# Shaping a nanobody against BlaI, mutation by mutation

The target is the transcriptional regulator BlaI from Microbacteriaceae.

Target sequence: MTPSRNRGELEAAIMDILWASETGLTAKDVQARFSENIPAITTLITVLDRMCAKGQVSKSASGGRSFVFSATSNKVDHVTGLMKNALLSADDHMAALLHFAGTLSEDDRAFLRKAIDNS

Starting nanobody, numbered sequentially along the chain: QVQLVESGGGLVQAGGSLRLSCVVSGSVSRILATGWYRQAPGKQRELVAAITDLGSTYYVDSVKGRFTISKDNAKKTVYLQMNSLKPEDTADYFCNLLLDDDDYTLVWGQGTQVTVSS

Every structure and outcome here comes from comparing computed predictions, and none is measured.

## Candidate 1: D100V and Y104L

Compared with the starting design, D100V plus Y104L is predicted to reduce affinity. The binder's CDR3 loop trades an acid and an aromatic ring for aliphatic side chains. Neither design docks convincingly, so contacts cannot explain the decline, and the start remains the current lead.

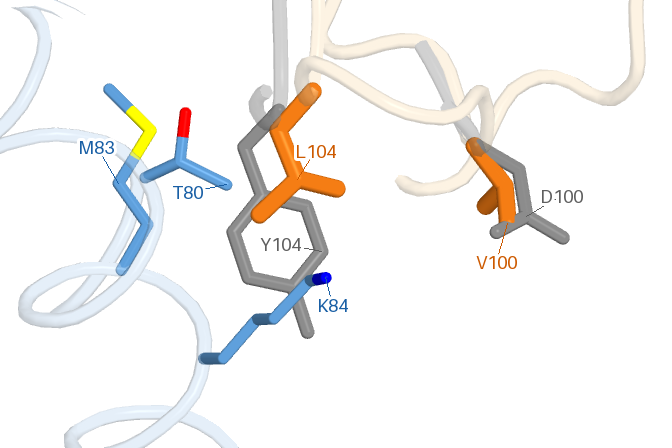
D100V and Y104L, with the old binder laid onto the new pose, old side chains in gray, new ones in orange and target Thr80, Met83 and Lys84 in blue. Each close-up shows one of several predicted models, with close polar atoms joined by dashes; the description keeps to bonds found in a majority of the models.

## Candidate 2: S56N

The outcome of S56N is no real change in predicted binding. This CDR2 position swaps a hydroxyl for a longer amide, but the binder's placement stays too uncertain to interpret. The mutation is set aside.

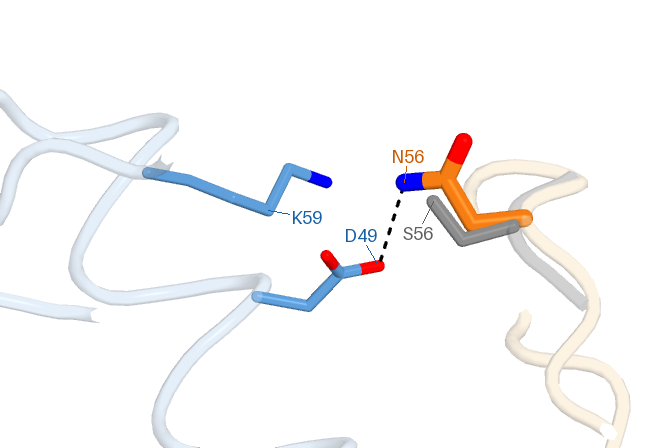
S56N with target Asp49 and Lys59.

## Candidate 3: A50N and Y58A

For A50N with Y58A, computed affinity declines from the current lead. CDR2 gains an amide and loses an aromatic ring, with no reliable pose to show which matters. Neither mutation is kept.

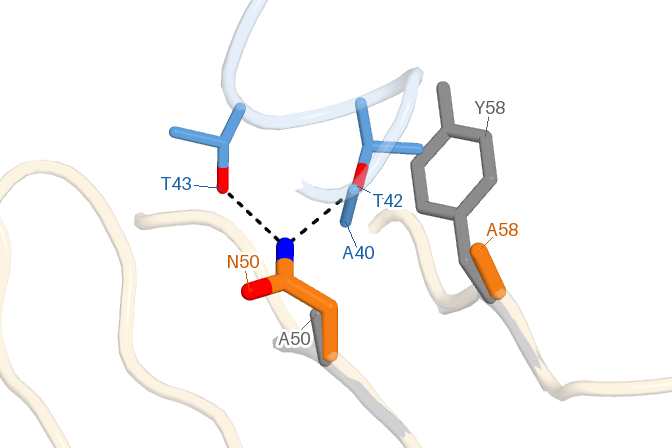
A50N and Y58A with target Ala40, Thr42 and Thr43, the old binder laid onto the new pose.

## Candidate 4: D101A

Built from the current lead, the D101A variant is the stronger predicted binder. A credible pose now appears, in which the backbone of CDR3's Ala101 hydrogen-bonds to target Arg7. That bond needs no particular side chain, so the benefit may come from removing an awkward charge or changing the loop's shape. This candidate becomes the current lead.

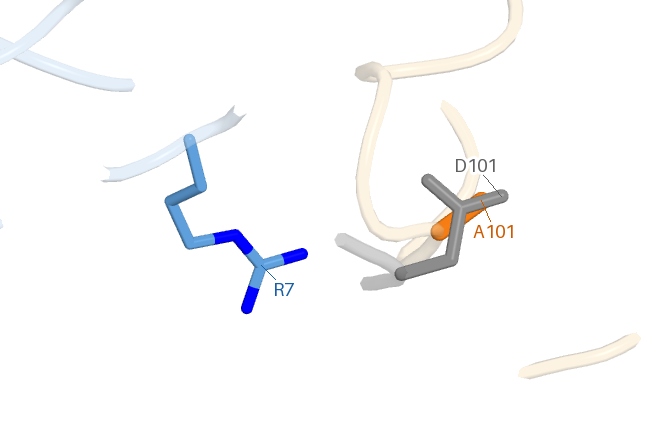
D101A with target Arg7.

## Candidate 5: L98I and L106E

Together, L98I and L106E are predicted to enhance affinity over the current lead. In CDR3, Leu98 rests against target Thr43 and Thr46, and Ile98 reaches Thr42 as well. Binder Leu106 only grazes target Ala40 and Thr43, whereas Glu106 hydrogen-bonds to Thr43.

Elsewhere, binder Tyr58 gains contact with target Phe67 and Phe69, and binder Asn96 bonds to target Thr42, though binder Leu54 stops packing against target Arg50. Threonine offers both a methyl group and a hydroxyl, which may explain why a nonpolar and polar pairing suits this helix. Both mutations carry forward and share the credit.

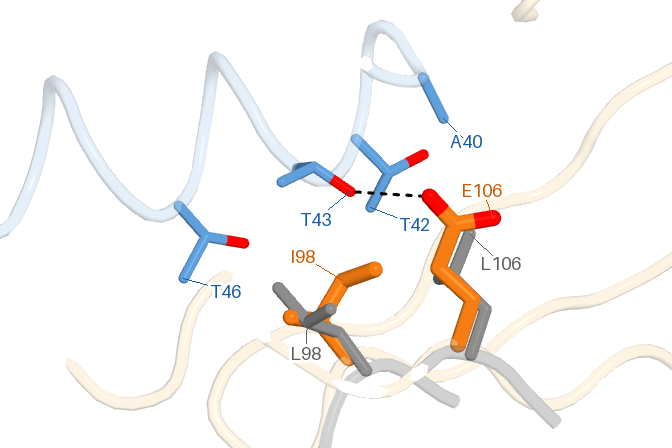
L98I and L106E with target Ala40, Thr42, Thr43 and Thr46.

## Candidate 6: L54I

L54I brings a loss of predicted binding. Either side chain at this CDR2 position lies against target Asp49, and binder Asp61 even gains contact with target Arg65, so the contacts do not explain the result. Perhaps branching nearer the backbone suits the loop less well. Leu54 stays.

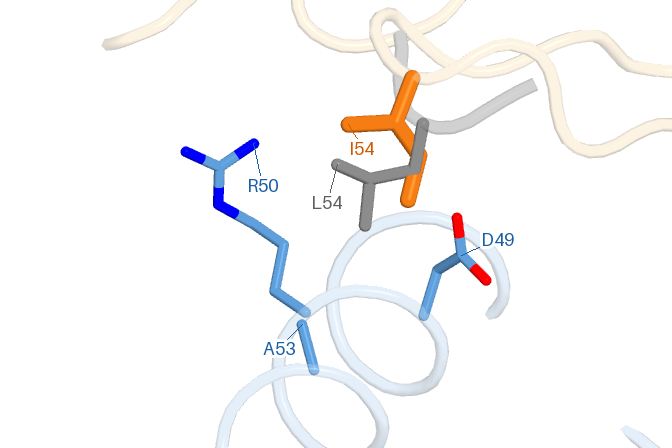
L54I with target Asp49, Arg50 and Ala53.

## Candidate 7: Y58R and D102G

With Y58R and D102G, modelled affinity falls below the current lead's. Binder Tyr58 nestles against target Ile45, Phe67 and Phe69 while hydrogen-bonding to Asp49. Arginine retains only the Ile45 contact, suggesting that a flexible, charged chain is a poor substitute for the ring.

In CDR3, Gly102 still bonds through its backbone to target Arg7, but neighboring Ala101 no longer does. New contacts, including a salt bridge from binder Asp103 to target Arg5, apparently cannot compensate. The pair is dropped.

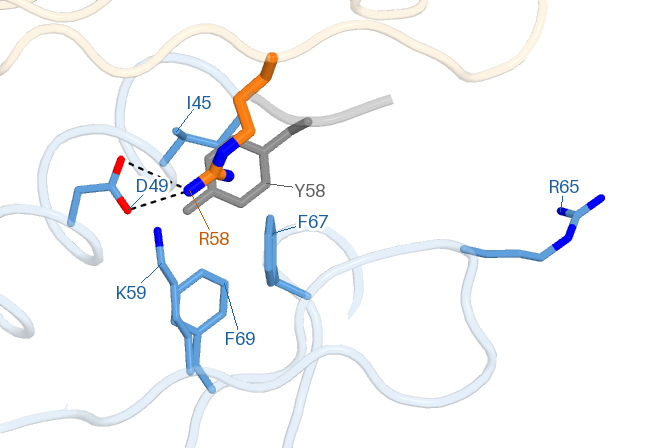
Y58R with target Ile45, Asp49, Phe67 and Phe69.

## Candidate 8: L54G and E106D

Made from the current lead, the L54G and E106D variant is a far weaker predicted binder. It has no dependable pose. Glycine removes the side chain that meets target Asp49, and aspartate may be too short to reproduce binder Glu106's bond to target Thr43. Either could be responsible, and neither is kept.

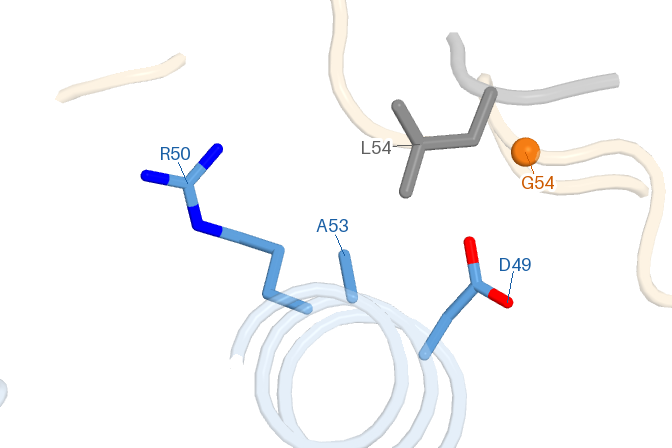
L54G with target Asp49, Arg50 and Ala53.

## Candidate 9: L32I and D102R

Relative to the current lead, L32I plus D102R is expected to reduce affinity sharply. Beforehand, CDR1's Leu32 leans on target Thr46 and Arg50, and CDR3's Asp102 forms a backbone-to-backbone hydrogen bond with target Arg7. Afterward, the docking is unresolved. A positive charge beside Arg7 could be repulsive, although the altered shape at position 32 may also matter. Both mutations are discarded.

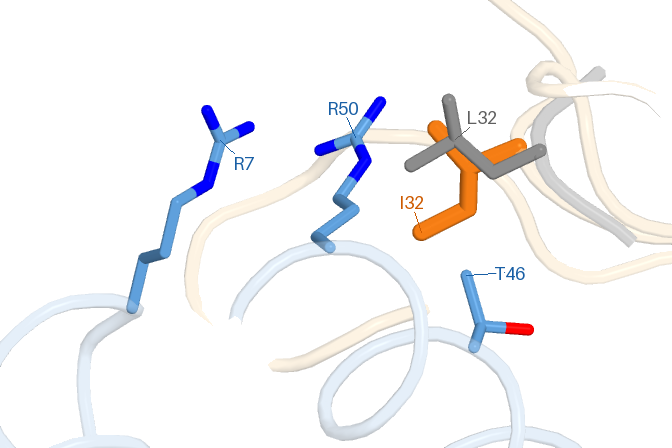
L32I with target Arg7, Thr46 and Arg50.

## Candidate 10: R30D

The result of R30D is essentially unchanged predicted binding. CDR1's Arg30 sits near target Arg50, so reversing its charge should relieve repulsion, yet Asp30 finds no lasting partner. Binder Asp61 gains a salt bridge to target Arg65 and binder Leu54 meets target Arg50, while binder Tyr104 loses its hydrogen bond to target Arg7. These shifts may cancel, and the current lead stands.

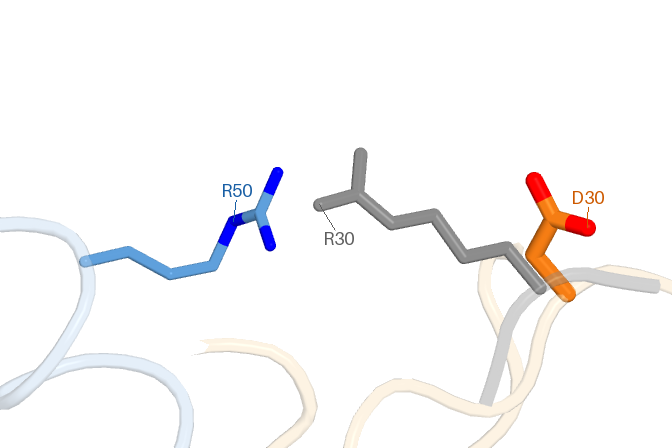
R30D with target Arg50.

## Candidate 11: Y59E and Y104Q

For Y59E with Y104Q, computed affinity drops far below the current lead's. CDR2's Tyr59 merely brushes target Ser66, but CDR3's Tyr104 fits against target Arg7, Leu10, Thr43, Thr46 and Val47 and hydrogen-bonds to Arg7. The variant has no trustworthy pose. Losing the ring at 104 seems the likelier cause, though the pair cannot prove it. Both tyrosines stay.

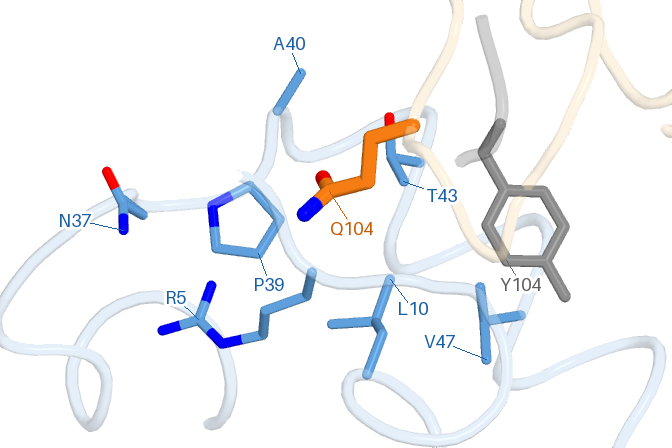
Y104Q laid onto the earlier design's pose, with target residues including Leu10, Thr43 and Val47.

## Candidate 12: Y104T and E106A

Derived from the current lead, the Y104T and E106A variant is the weaker predicted binder. Neither smaller side chain holds a steady target contact, so the tyrosine's packing and the glutamate's bond to target Thr43 both vanish. The pose shifts, and framework Tyr37 loses its hold on target Thr42, which binder Leu47 now touches. The longer CDR3 side chains may help set the binder's orientation, and they are retained.

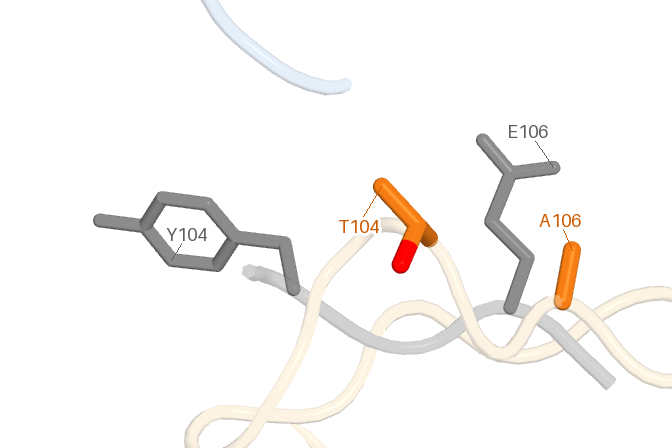
Y104T and E106A, with the old binder laid onto the new pose.

## Candidate 13: S56N and D103Y

Against the current lead, S56N plus D103Y is predicted to enhance affinity. Binder Ser56 hydrogen-bonds to target Asp49 and Lys59. Asn56 gives up the Lys59 bond but keeps the Asp49 bond and adds packing there, as does binder Tyr58. In CDR3, Asp103 hardly reaches target Ser4 and Arg5, while Tyr103 lies along Ser4, Arg5 and Asn6.

A broad ring plausibly covers this target loop better. S56N alone makes little difference in candidate 2, but that background lacks a reliable pose, so the credit here remains shared. Both mutations join the current lead.

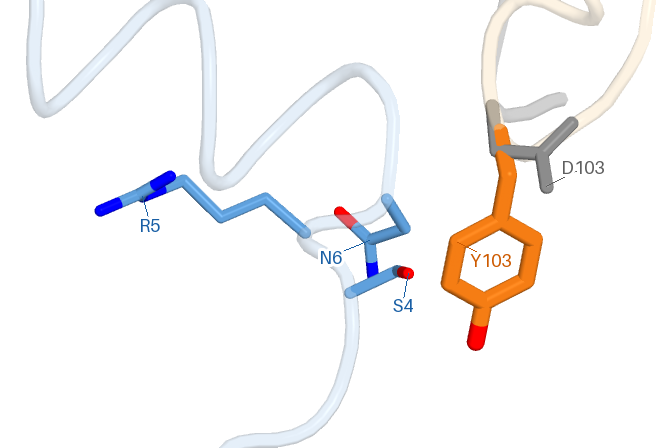
D103Y with target Ser4, Arg5 and Asn6.

## Candidate 14: L54Q and Y104D

The outcome of L54Q with Y104D is a large loss of predicted binding. Where binder Leu54 presses on target Asp49, Gln54 only skims Asp49, Arg50 and Ala53. Binder Asp104 abandons the tyrosine's contacts with target Arg7, Leu10 and Val47, instead touching Pro39 and hydrogen-bonding to Thr43 and the Ala40 backbone. Binder Asn96 also loses its bond to target Thr42. The new polar contacts seem a poor exchange for nonpolar packing, and neither mutation is kept.

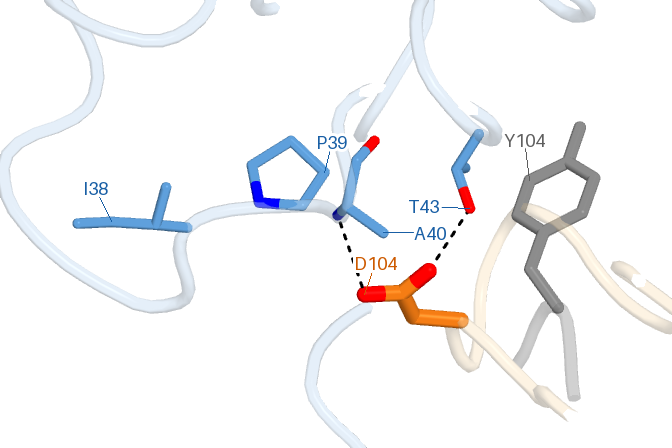
Y104D with target Ile38, Pro39, Ala40 and Thr43, the old binder laid onto the new pose.

## Candidate 15: A33T

With A33T, modelled affinity improves over the current lead. CDR1's Ala33 scarcely meets target Thr42 and Thr46, whereas Thr33 sits against Thr42 and hydrogen-bonds to Thr46. Its methyl and hydroxyl groups appear to match the mixed chemistry of the target's own threonines. This mutation comes alone, so it earns the credit, and it is carried forward.

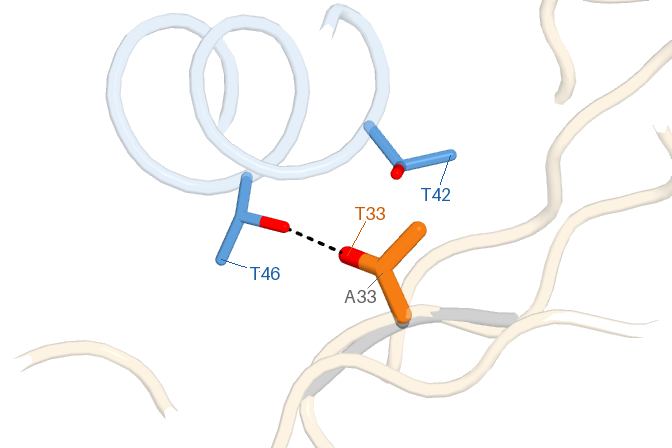
A33T with target Thr42 and Thr46.

## Candidate 16: T33S and E106Y

Built on the current lead, the T33S and E106Y variant is a much weaker predicted binder. No convincing pose remains. Serine lacks the methyl group that probably helps binder Thr33 fit against target Thr42, and tyrosine may be too bulky where binder Glu106 bonds to target Thr43. The effects cannot be separated, and both mutations are dropped.

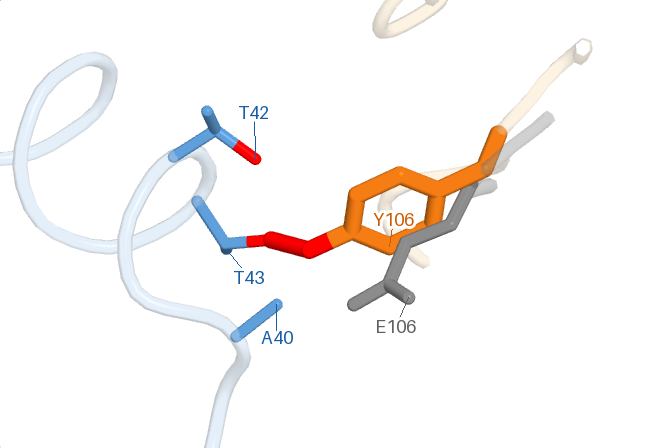
E106Y with target Ala40, Thr42 and Thr43.

## What BlaI wants from a binder

The best design is candidate 15, carrying A33T, S56N, L98I, D101A, D103Y and L106E. Its predicted binding is far better than the start's, and its interface is modelled with moderate confidence.

Final sequence: QVQLVESGGGLVQAGGSLRLSCVVSGSVSRILTTGWYRQAPGKQRELVAAITDLGNTYYVDSVKGRFTISKDNAKKTVYLQMNSLKPEDTADYFCNLILDADYYTEVWGQGTQVTVSS

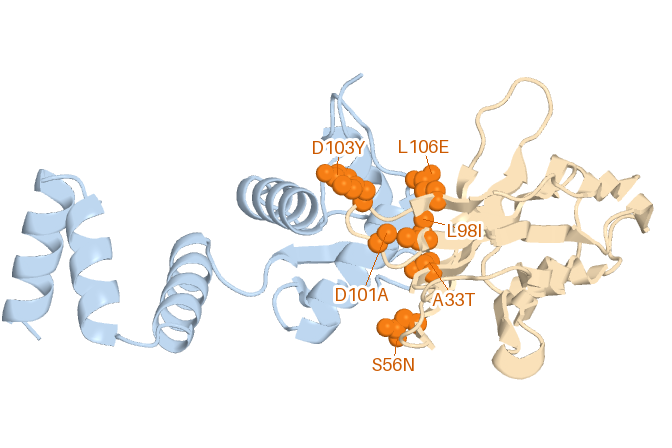
The final complex, with the target in pale blue, the binder in pale orange and side chains that differ from the start as orange spheres.

At target Thr42, Thr43 and Thr46, the predictions favor compact packing combined with hydrogen bonds. Binder Leu32 and Ile98 supply nonpolar surface, Asn96 and Glu106 supply polar partners, and Thr33 and Tyr37 do both.

Near the target's N-terminus, they favor aromatic rings in CDR3: Tyr103 along target Ser4 to Asn6, and Tyr104 against target Arg7, Leu10, Thr43 and Val47. Target Arg7 also takes a salt bridge from binder Asp100 and backbone bonds from positions 101 and 102, with alanine preferred over aspartate at 101.

Around target Asp49, they favor leucine at binder position 54 and neutral hydrogen-bond donors at 52, 56 and 58, with the Tyr58 ring also covering target Ile45 and Phe67. Nearby, binder Asp53 pairs with target Arg50.

The predictions argue against replacing binder Leu54, even with isoleucine. They also disfavor every tested replacement of Tyr58, Asp102, Tyr104 or Glu106, although that evidence comes entirely from paired mutations.